# Redesigning a minibinder against a Clostridium NTPase

Target, an NTPase from Clostridium: MGNIILLSGEPRIGKTTALKKIIHSIGKENCIGFYTEEIRGKFDRSGFQCVSLDGTRKKIADVNLDTNVRMGRYGIDIEGFENFAIPILNNSYTSNKITIIDEIGPIQFLSTKFKQEISNILTSSTCVIGTIFYNNHPDIDKIKRIPGVKIYYMAIENRTTILETVLQEIQQVVHSSSLSKEASI

Starting minibinder: SIEEHVRAFRKLNKKERKRILNELMDEVLMKSGGMSDDSPSPFQSLSLEEARELLRQLQEINREMDRRGLN

Co-folded model of the target and the binder:
């Protein structure tokens, strides 16, 4: 079982920002996976996209998508998300890299394939750093209970301390997992 | 508070009301759907239940104002 570190917290608490700082500290070349960004229109948000660590982008939610699956103002492209995320996660098993997953959340869990793959990867030997939904959700709550999953709950008052703690844990993981690689640092 | 948001909303023209409704709908989505976004919002301090209730009230007010032709 690999080391699994998940950041949780209410929206806008800075989970993705903290995750990006962690990626920067590890070095992007030592990471595989994806994170999520908003897409801004002229006056407001027009959608959301996933961004892989290699820079590939996939729009997964858009105000102009006319899909059967909608959340709020956005049509959700579940199949597009699967075609983007599943290959990345499959490649992570053999990458010898830290797997980045932003976010294990209700929208992403509309995909049965993604739900299964998260369960598979978090019970494997893969090292994962990611984000997870703050509130109760029947399927996501099961993920939170997987042995070895460590969740940091971010709030305004503790988010700097959590970032520092996670960075220290990551250095220990990198050090313990590959002595020859850590010696070159 | 919810009451303060309602009072401010009633003073807005039609275009401004649509923008506020879109922001509030996004806040509800983020709180319930878990999409990552670190941008500030005037509604970020509301709980999910508060945001849903405010959205319900503002949608009702907006429909009434639109029906009456108020801008």
């Amino acid at each position: 079982m690999g080391n699994i570190i998940l950041l949780s917290g209410e929206p806008r608490i800075g989970k993705t920002t903290a995750l990006k700082k962690i990626i920067h500290s590890i070095g992007k070349e030592n990471c595989i996976g994806f994170y999520t960004e908003e897409i801004r229109g002229k006056f407001d948000r027009s959608g959301f996209q996933c961004v892989s660590l290699d820079g590939t982008r996939k729009k997964i939610a858009d105000v102009n998508l006319d899909t059967n699956v909608r959340m709020g103002r956005y049509g959700i492209d579940i199949e597009g998300f699967e075609n983007f995320a599943i290959p990345i996660l499959n490649n992570s098993y053999t990458s010898n890299k830290i797997t980045i997953i932003d976010e294990i959340g209700p929208i992403q869990f509309l995909s049965t394939k993604f739900k299964q793959e998260i369960s598979n990867i978090l019970t494997s030997s893969t090292c994962v750093i990611g984000t997870i939904f703050y509130n109760n959700h029947p399927d996501i709550d099961k993920i939170k209970r997987i042995p070895g999953v460590k969740i940091y709950y971010m709030a305004i008052e503790n988010r700097t301390t959590i970032l520092e703690t996670v960075l220290q844990e990551i250095q220990q993981v990198v050090h313990s997992s590959s002595l020859s690689k850590e010696a070159s640092i | 508070s919810i009451e303060e948001h309602v009072r401010a909303f009633r003073k807005l023209n039609k275009k401004e009301r649509k923008r506020i409704l879109n922001e509030l709908m996004d806040e509800v989505l983020m709180k319930s759907g878990g999409m990552s976004d670190d941008s500030p919002s005037p509604f970020q301090s509301l709980s999910l239940e508060e945001a849903r209730e405010l959205l319900r009230q503002l949608q009702e007010i907006n429909r009434e104002m639109d029906r009456r032709g108020l801008n």

Nothing here is measured in a laboratory: the structures are predicted, and each effect is judged from those predictions.

## 1. E27I

The replacement E27I, in the binder's second helix, is predicted to be tolerated, with no clear change in rank. The original glutamate forms a salt bridge with R12 in a target loop, whereas isoleucine can only pack against that arginine. Binder E23 now pairs with R12 instead, and binder K31 gains a salt bridge to target E10, which may make up for the lost charge. The starting design remains the baseline.

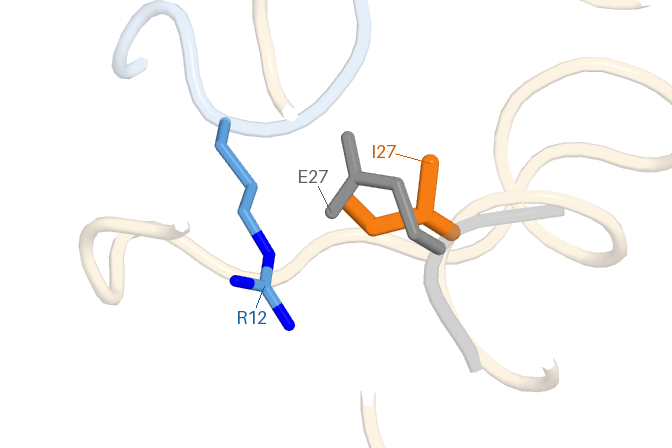
E27I beside target R12, with the old side chain in gray, the new one in orange and target residues in blue. Each close-up shows one of several predicted models, with close polar atoms joined by dashes; a bond that most other predictions lack is treated as absent in the text.

## 2. S39R

With S39R, in the loop after the second helix, the mutant ranks level with the baseline. Both serine and arginine hydrogen-bond to target R12 through their backbone. The arginine adds a salt bridge to target E38, but also brings its positive charge near target R40 and R45. Attraction and repulsion may roughly cancel, and the replacement is not kept.

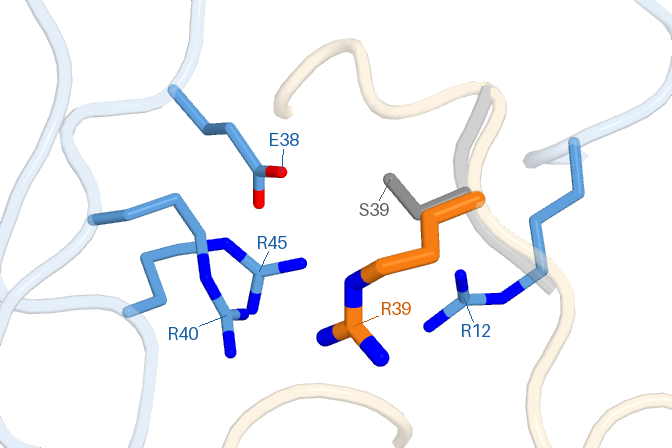
S39R with target R12, E38, R40 and R45.

## 3. V28I, S32T and S39R

Combining V28I and S32T in the second helix with S39R gives a predicted gain. Position 28 has no lasting contact with the target in either form, and position 32 only grazes target P106 and F133. Binder R39 again pairs with target E38. This time it packs against target R40, despite their like charges, and is no longer close to R45. Binder D37 loses a backbone hydrogen bond to target R12.

Since S39R alone is neutral, the helix replacements presumably contribute, by themselves or together with it, though their contacts do not show how. All three enter the baseline.

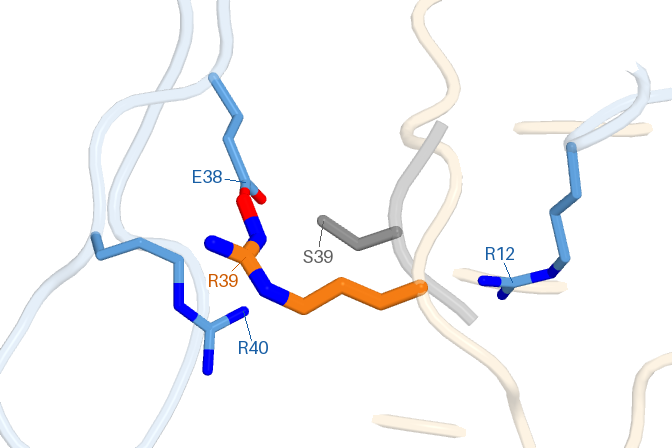
S39R with target R12, E38 and R40.

## 4. M25F and M35Q

The pair M25F and M35Q is predicted to be severely damaging. In the baseline, helix residue M25 rests against target R73, while loop residue M35 lies on a hydrophobic patch formed by target F48, I60 and I107. The mutant cannot be placed reliably on the target, so its contacts are unknown. A polar amide would be a poor match for that patch, and a rigid ring might fit badly beside R73, but the two effects cannot be separated. Both methionines stay.

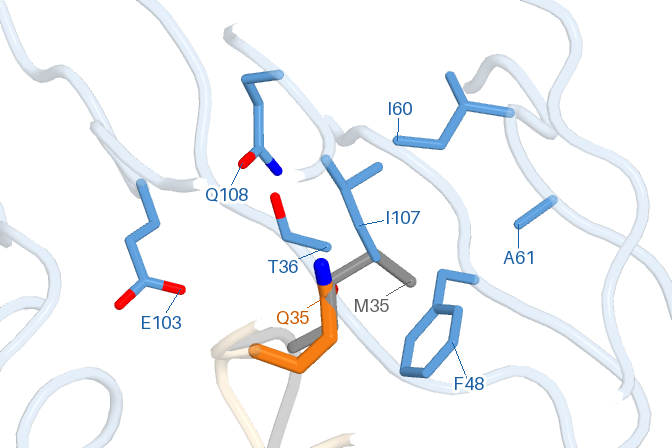
M35Q amid target residues including F48, I60, E103 and I107.

## 5. T32F and S41E

A large predicted loss follows from T32F, in the second helix, together with S41E in the loop. The baseline residues make only glancing contacts, T32 with target P106 and F133, and S41 with target R12. No trustworthy arrangement of the complex emerges for the mutant. Phenylalanine may need more room than position 32 offers, or glutamate may disturb the loop. Neither replacement is kept, and light contact evidently does not guarantee that a position is free to change.

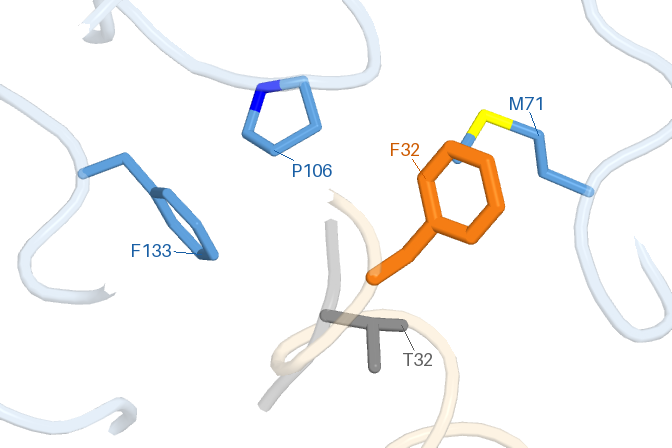
T32F near target M71, P106 and F133.

## 6. M30F, T32S and R39S

This mutant adds M30F in the second helix and restores the original serines through T32S and R39S; it ranks about the same as the baseline. Binder M30 packs against target P11 and R12, and phenylalanine extends that contact to R45 and F48. Position 32 still only brushes the target. S39 keeps the backbone hydrogen bond to R12 but gives up the salt bridge to target E38, while binder E23 picks one up with R12. Broader packing at position 30 may offset the reversions. The baseline is unchanged.

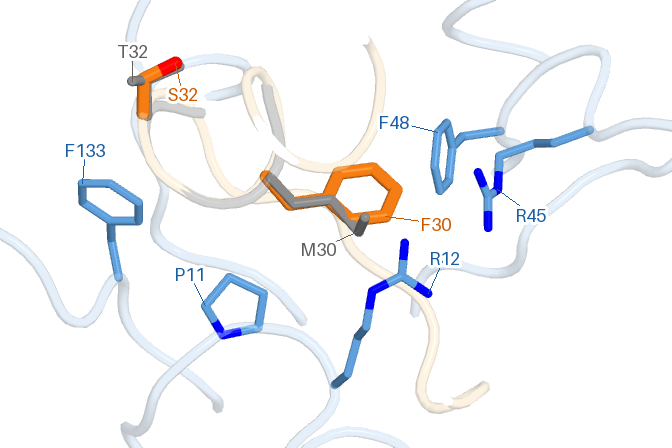
M30F and T32S with target P11, R12, R45, F48 and F133.

## 7. E16Q

E16Q is expected to leave affinity essentially unchanged. This position in the second helix makes no sustained contact with the target as either glutamate or glutamine, so removing its charge plausibly matters little. Some loop contacts shift, with binder S36 gaining a hydrogen bond to target T16 and losing its packing on P11. E16 is retained.

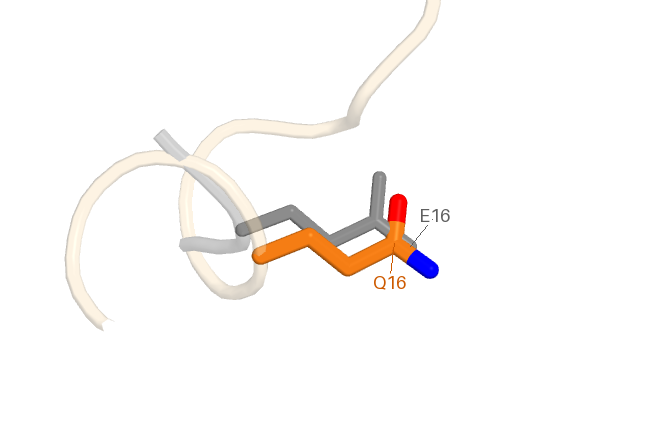
E16Q, with no target residue near enough to be drawn.

## 8. M30E

The single replacement M30E is expected to enhance affinity. Methionine at this helix position offers only packing against target P11 and R12. Glutamate keeps the P11 contact and forms salt bridges with both R12 and R45. Nearby, binder D26 gains packing against R45, and binder S36 a hydrogen bond to the R12 backbone.

The likely explanation is charge complementarity: glutamate has nearly the reach of methionine, but ends in a carboxylate that suits the neighboring arginines. E30 joins the baseline.

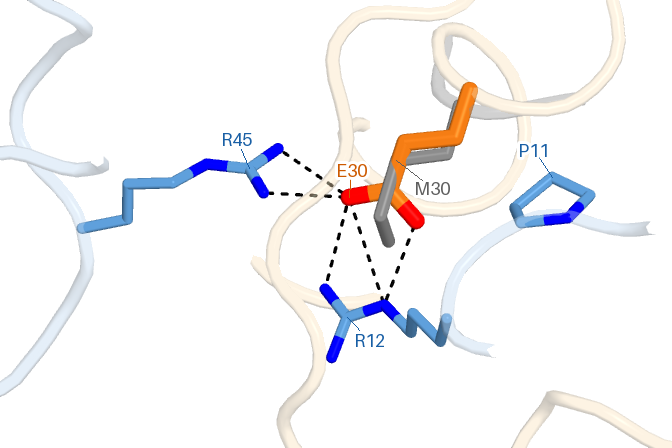
M30E with target P11, R12 and R45.

## 9. R19W, D26Y and E30D

With R19W, D26Y and E30D, all in the second helix, the design ranks far worse. In the baseline, binder R19 packs against target F43. D26 forms salt bridges with target R45 and R73 and a hydrogen bond with Y74, while E30 bridges R12 and R45.

The model finds no convincing placement for the mutant. Tyrosine removes the charge at position 26, aspartate shortens the reach at position 30, and tryptophan adds bulk at position 19. Disruption of the salt-bridge network is a reasonable guess, but no single replacement can be blamed, and all are discarded.

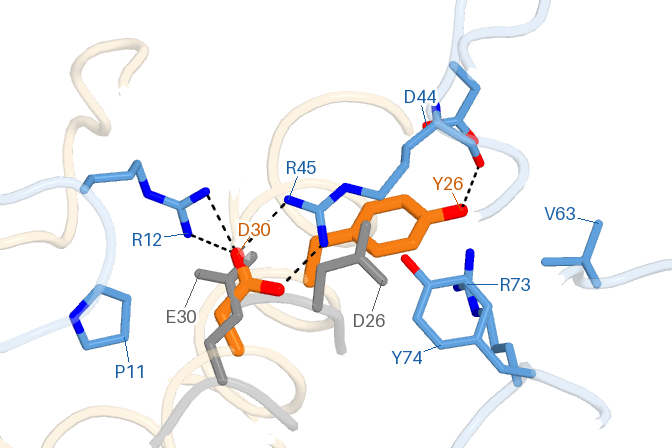
D26Y and E30D among target residues including R12, R45, R73 and Y74.

## 10. E30F and G33T

E30F, paired with G33T at the start of the loop, is predicted to be tolerated. Phenylalanine exchanges the salt bridges of E30 for packing against target R12, R45 and F48, and still touches P11. Where glycine only skims target P106, I107 and F133, threonine packs against M71 and I107. Elsewhere, binder K15, M25 and D26 lose packing contacts.

The added nonpolar contact may compensate for the missing charge, so an acid at position 30 is not indispensable in this combination. With no net gain, the baseline keeps E30 and G33.

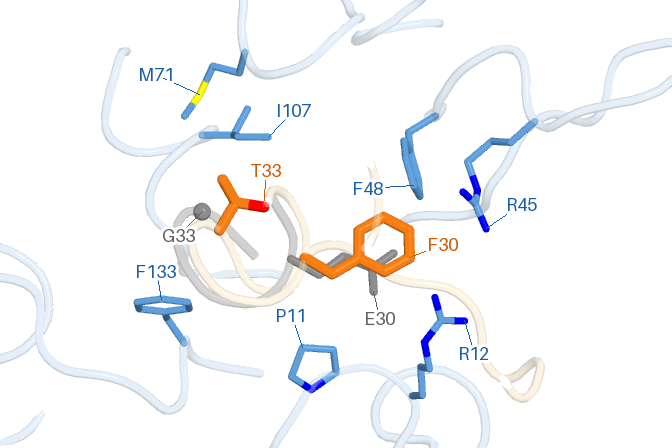
E30F and G33T with target residues including R12, R45, F48, M71 and I107.

## 11. L29F and D37S

Together, L29F in the second helix and D37S in the loop are predicted to be advantageous. Leucine packs against target M71, Y74 and I107, and the larger phenylalanine also reaches F48 and G72. Binder D37 forms salt bridges with target R12 and R45 but sits close to the like-charged E38. Serine gives up those bridges and hydrogen-bonds to E38 instead. Binder M35 gains packing against target I60, although several hydrogen bonds elsewhere are lost.

Fuller coverage of the hydrophobic patch and relief of charge repulsion are both plausible causes. Neither replacement is tested alone, and both pass into the baseline.

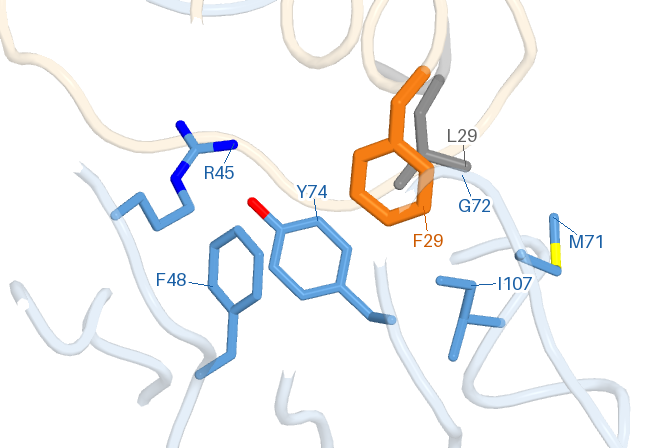
L29F with target R45, F48, M71, G72, Y74 and I107.

## 12. F29L, R39K and S41E

Reversing the helix replacement with F29L, while adding R39K and S41E in the loop, is expected to reduce affinity sharply. Leucine holds on to target M71 and Y74 but loses F48, G72 and I107. Lysine keeps the backbone hydrogen bond to target R12, yet neither pairs with E38 nor packs against R40. E41 adds salt bridges with target R12 and R40 to the packing that serine already makes on R12.

These new bridges do not rescue the design. The lost contacts may outweigh them, or E41 may itself be unfavorable, since it also appears in mutant 5. The baseline stands.

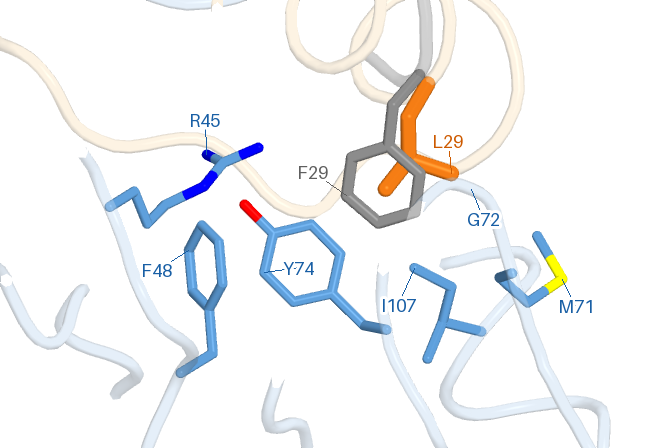
F29L with target R45, F48, M71, G72, Y74 and I107.

## 13. K18Q and L70I

K18Q and L70I bring neither a predicted gain nor a predicted loss. Position 18 lies in the second helix and position 70 near the binder's C terminus, and neither engages the target consistently before or after replacement. That probably explains the lack of effect, and neither is carried forward.

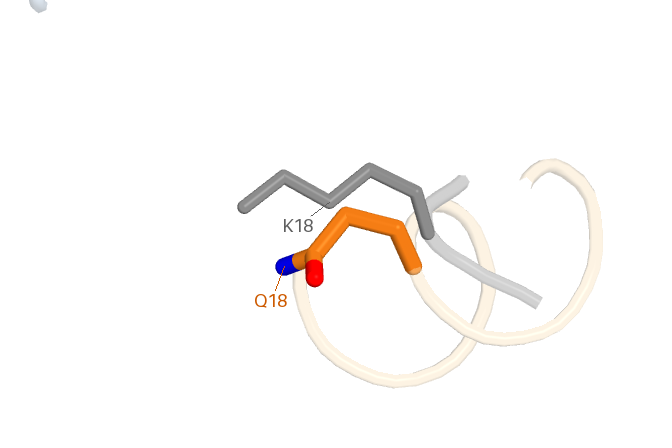
K18Q, with no target residue within drawing range.

## 14. M25Q

On its own, M25Q leaves the ranking about where it was. Glutamine packs against target R73 just as methionine does, which suggests that a flexible side chain of similar length suffices at this helix position, even if it is polar. The baseline keeps M25.

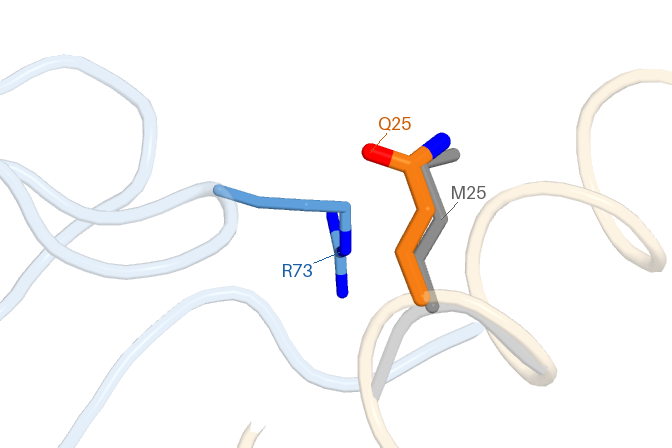
M25Q beside target R73.

## 15. R39N and S41M

The loop replacements R39N and S41M produce a large predicted loss. Asparagine hydrogen-bonds to target E38, but the salt bridge, the packing on R40 and the backbone hydrogen bond to R12 all disappear. Methionine packs against R12 as serine does, while binder Q44 loses its contact with that arginine.

Serine at position 39 is tolerated in mutant 6, so losing the arginine's charge seems an incomplete explanation. The pair may instead unsettle the way the loop lies against R12. Both replacements are dropped.

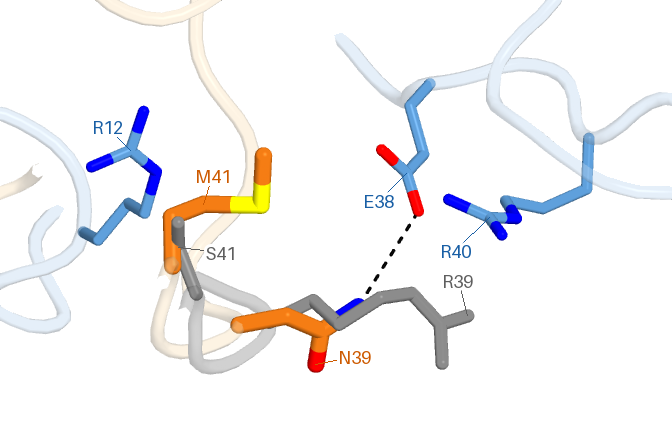
R39N and S41M with target R12, E38 and R40.

## The final design

The best design is mutant 11, which carries V28I, L29F, M30E, S32T, D37S and S39R. It ranks far better than the starting design, and its interface is predicted with confidence.

Final sequence: SIEEHVRAFRKLNKKERKRILNELMDEIFEKTGGMSSDRPSPFQSLSLEEARELLRQLQEINREMDRRGLN

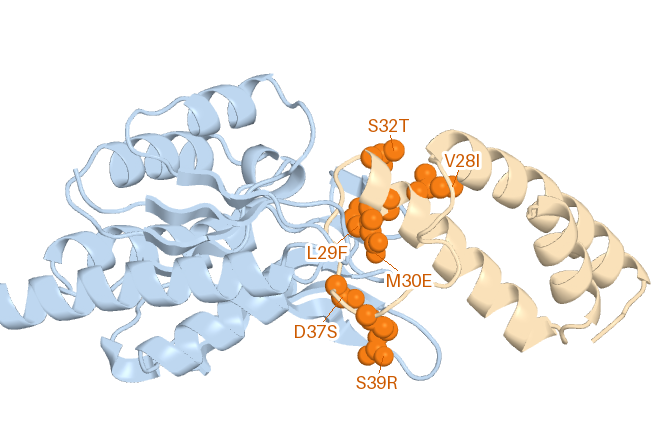
The final complex, with the target in pale blue, the binder in pale orange and side chains that differ from the start as orange spheres.

## What this target wants from a binder

The predictions favor acidic side chains facing the target's R12, R45 and R73. Binder D26 and E30 fill this role, and M30E is the only replacement that improves the ranking by itself. Phenylalanine is a workable alternative at position 30 in the combinations tried. Alongside these charges, the models favor large hydrophobic residues, F29 and M35, over the patch formed by target F48, I60, M71, Y74 and I107, although neither is tested in isolation.

In the binder loop, the favored arrangement has D38 hydrogen-bonding to target G14, T16 and T17, with neutral S37 and basic R39 facing target E38. A small serine at position 41 lies against R12. Positions 16, 18, 25, 27 and 70 tolerate at least some variation.

The changes to avoid are known only from combinations with large predicted losses. They include a polar residue at position 35, bulky aromatics at 19, 25, 26 or 32, a shorter acid at 30, a return to leucine at 29, and lysine or asparagine at 39. Every mutant with a larger side chain at position 41 also ranks far worse, even when it forms new salt bridges.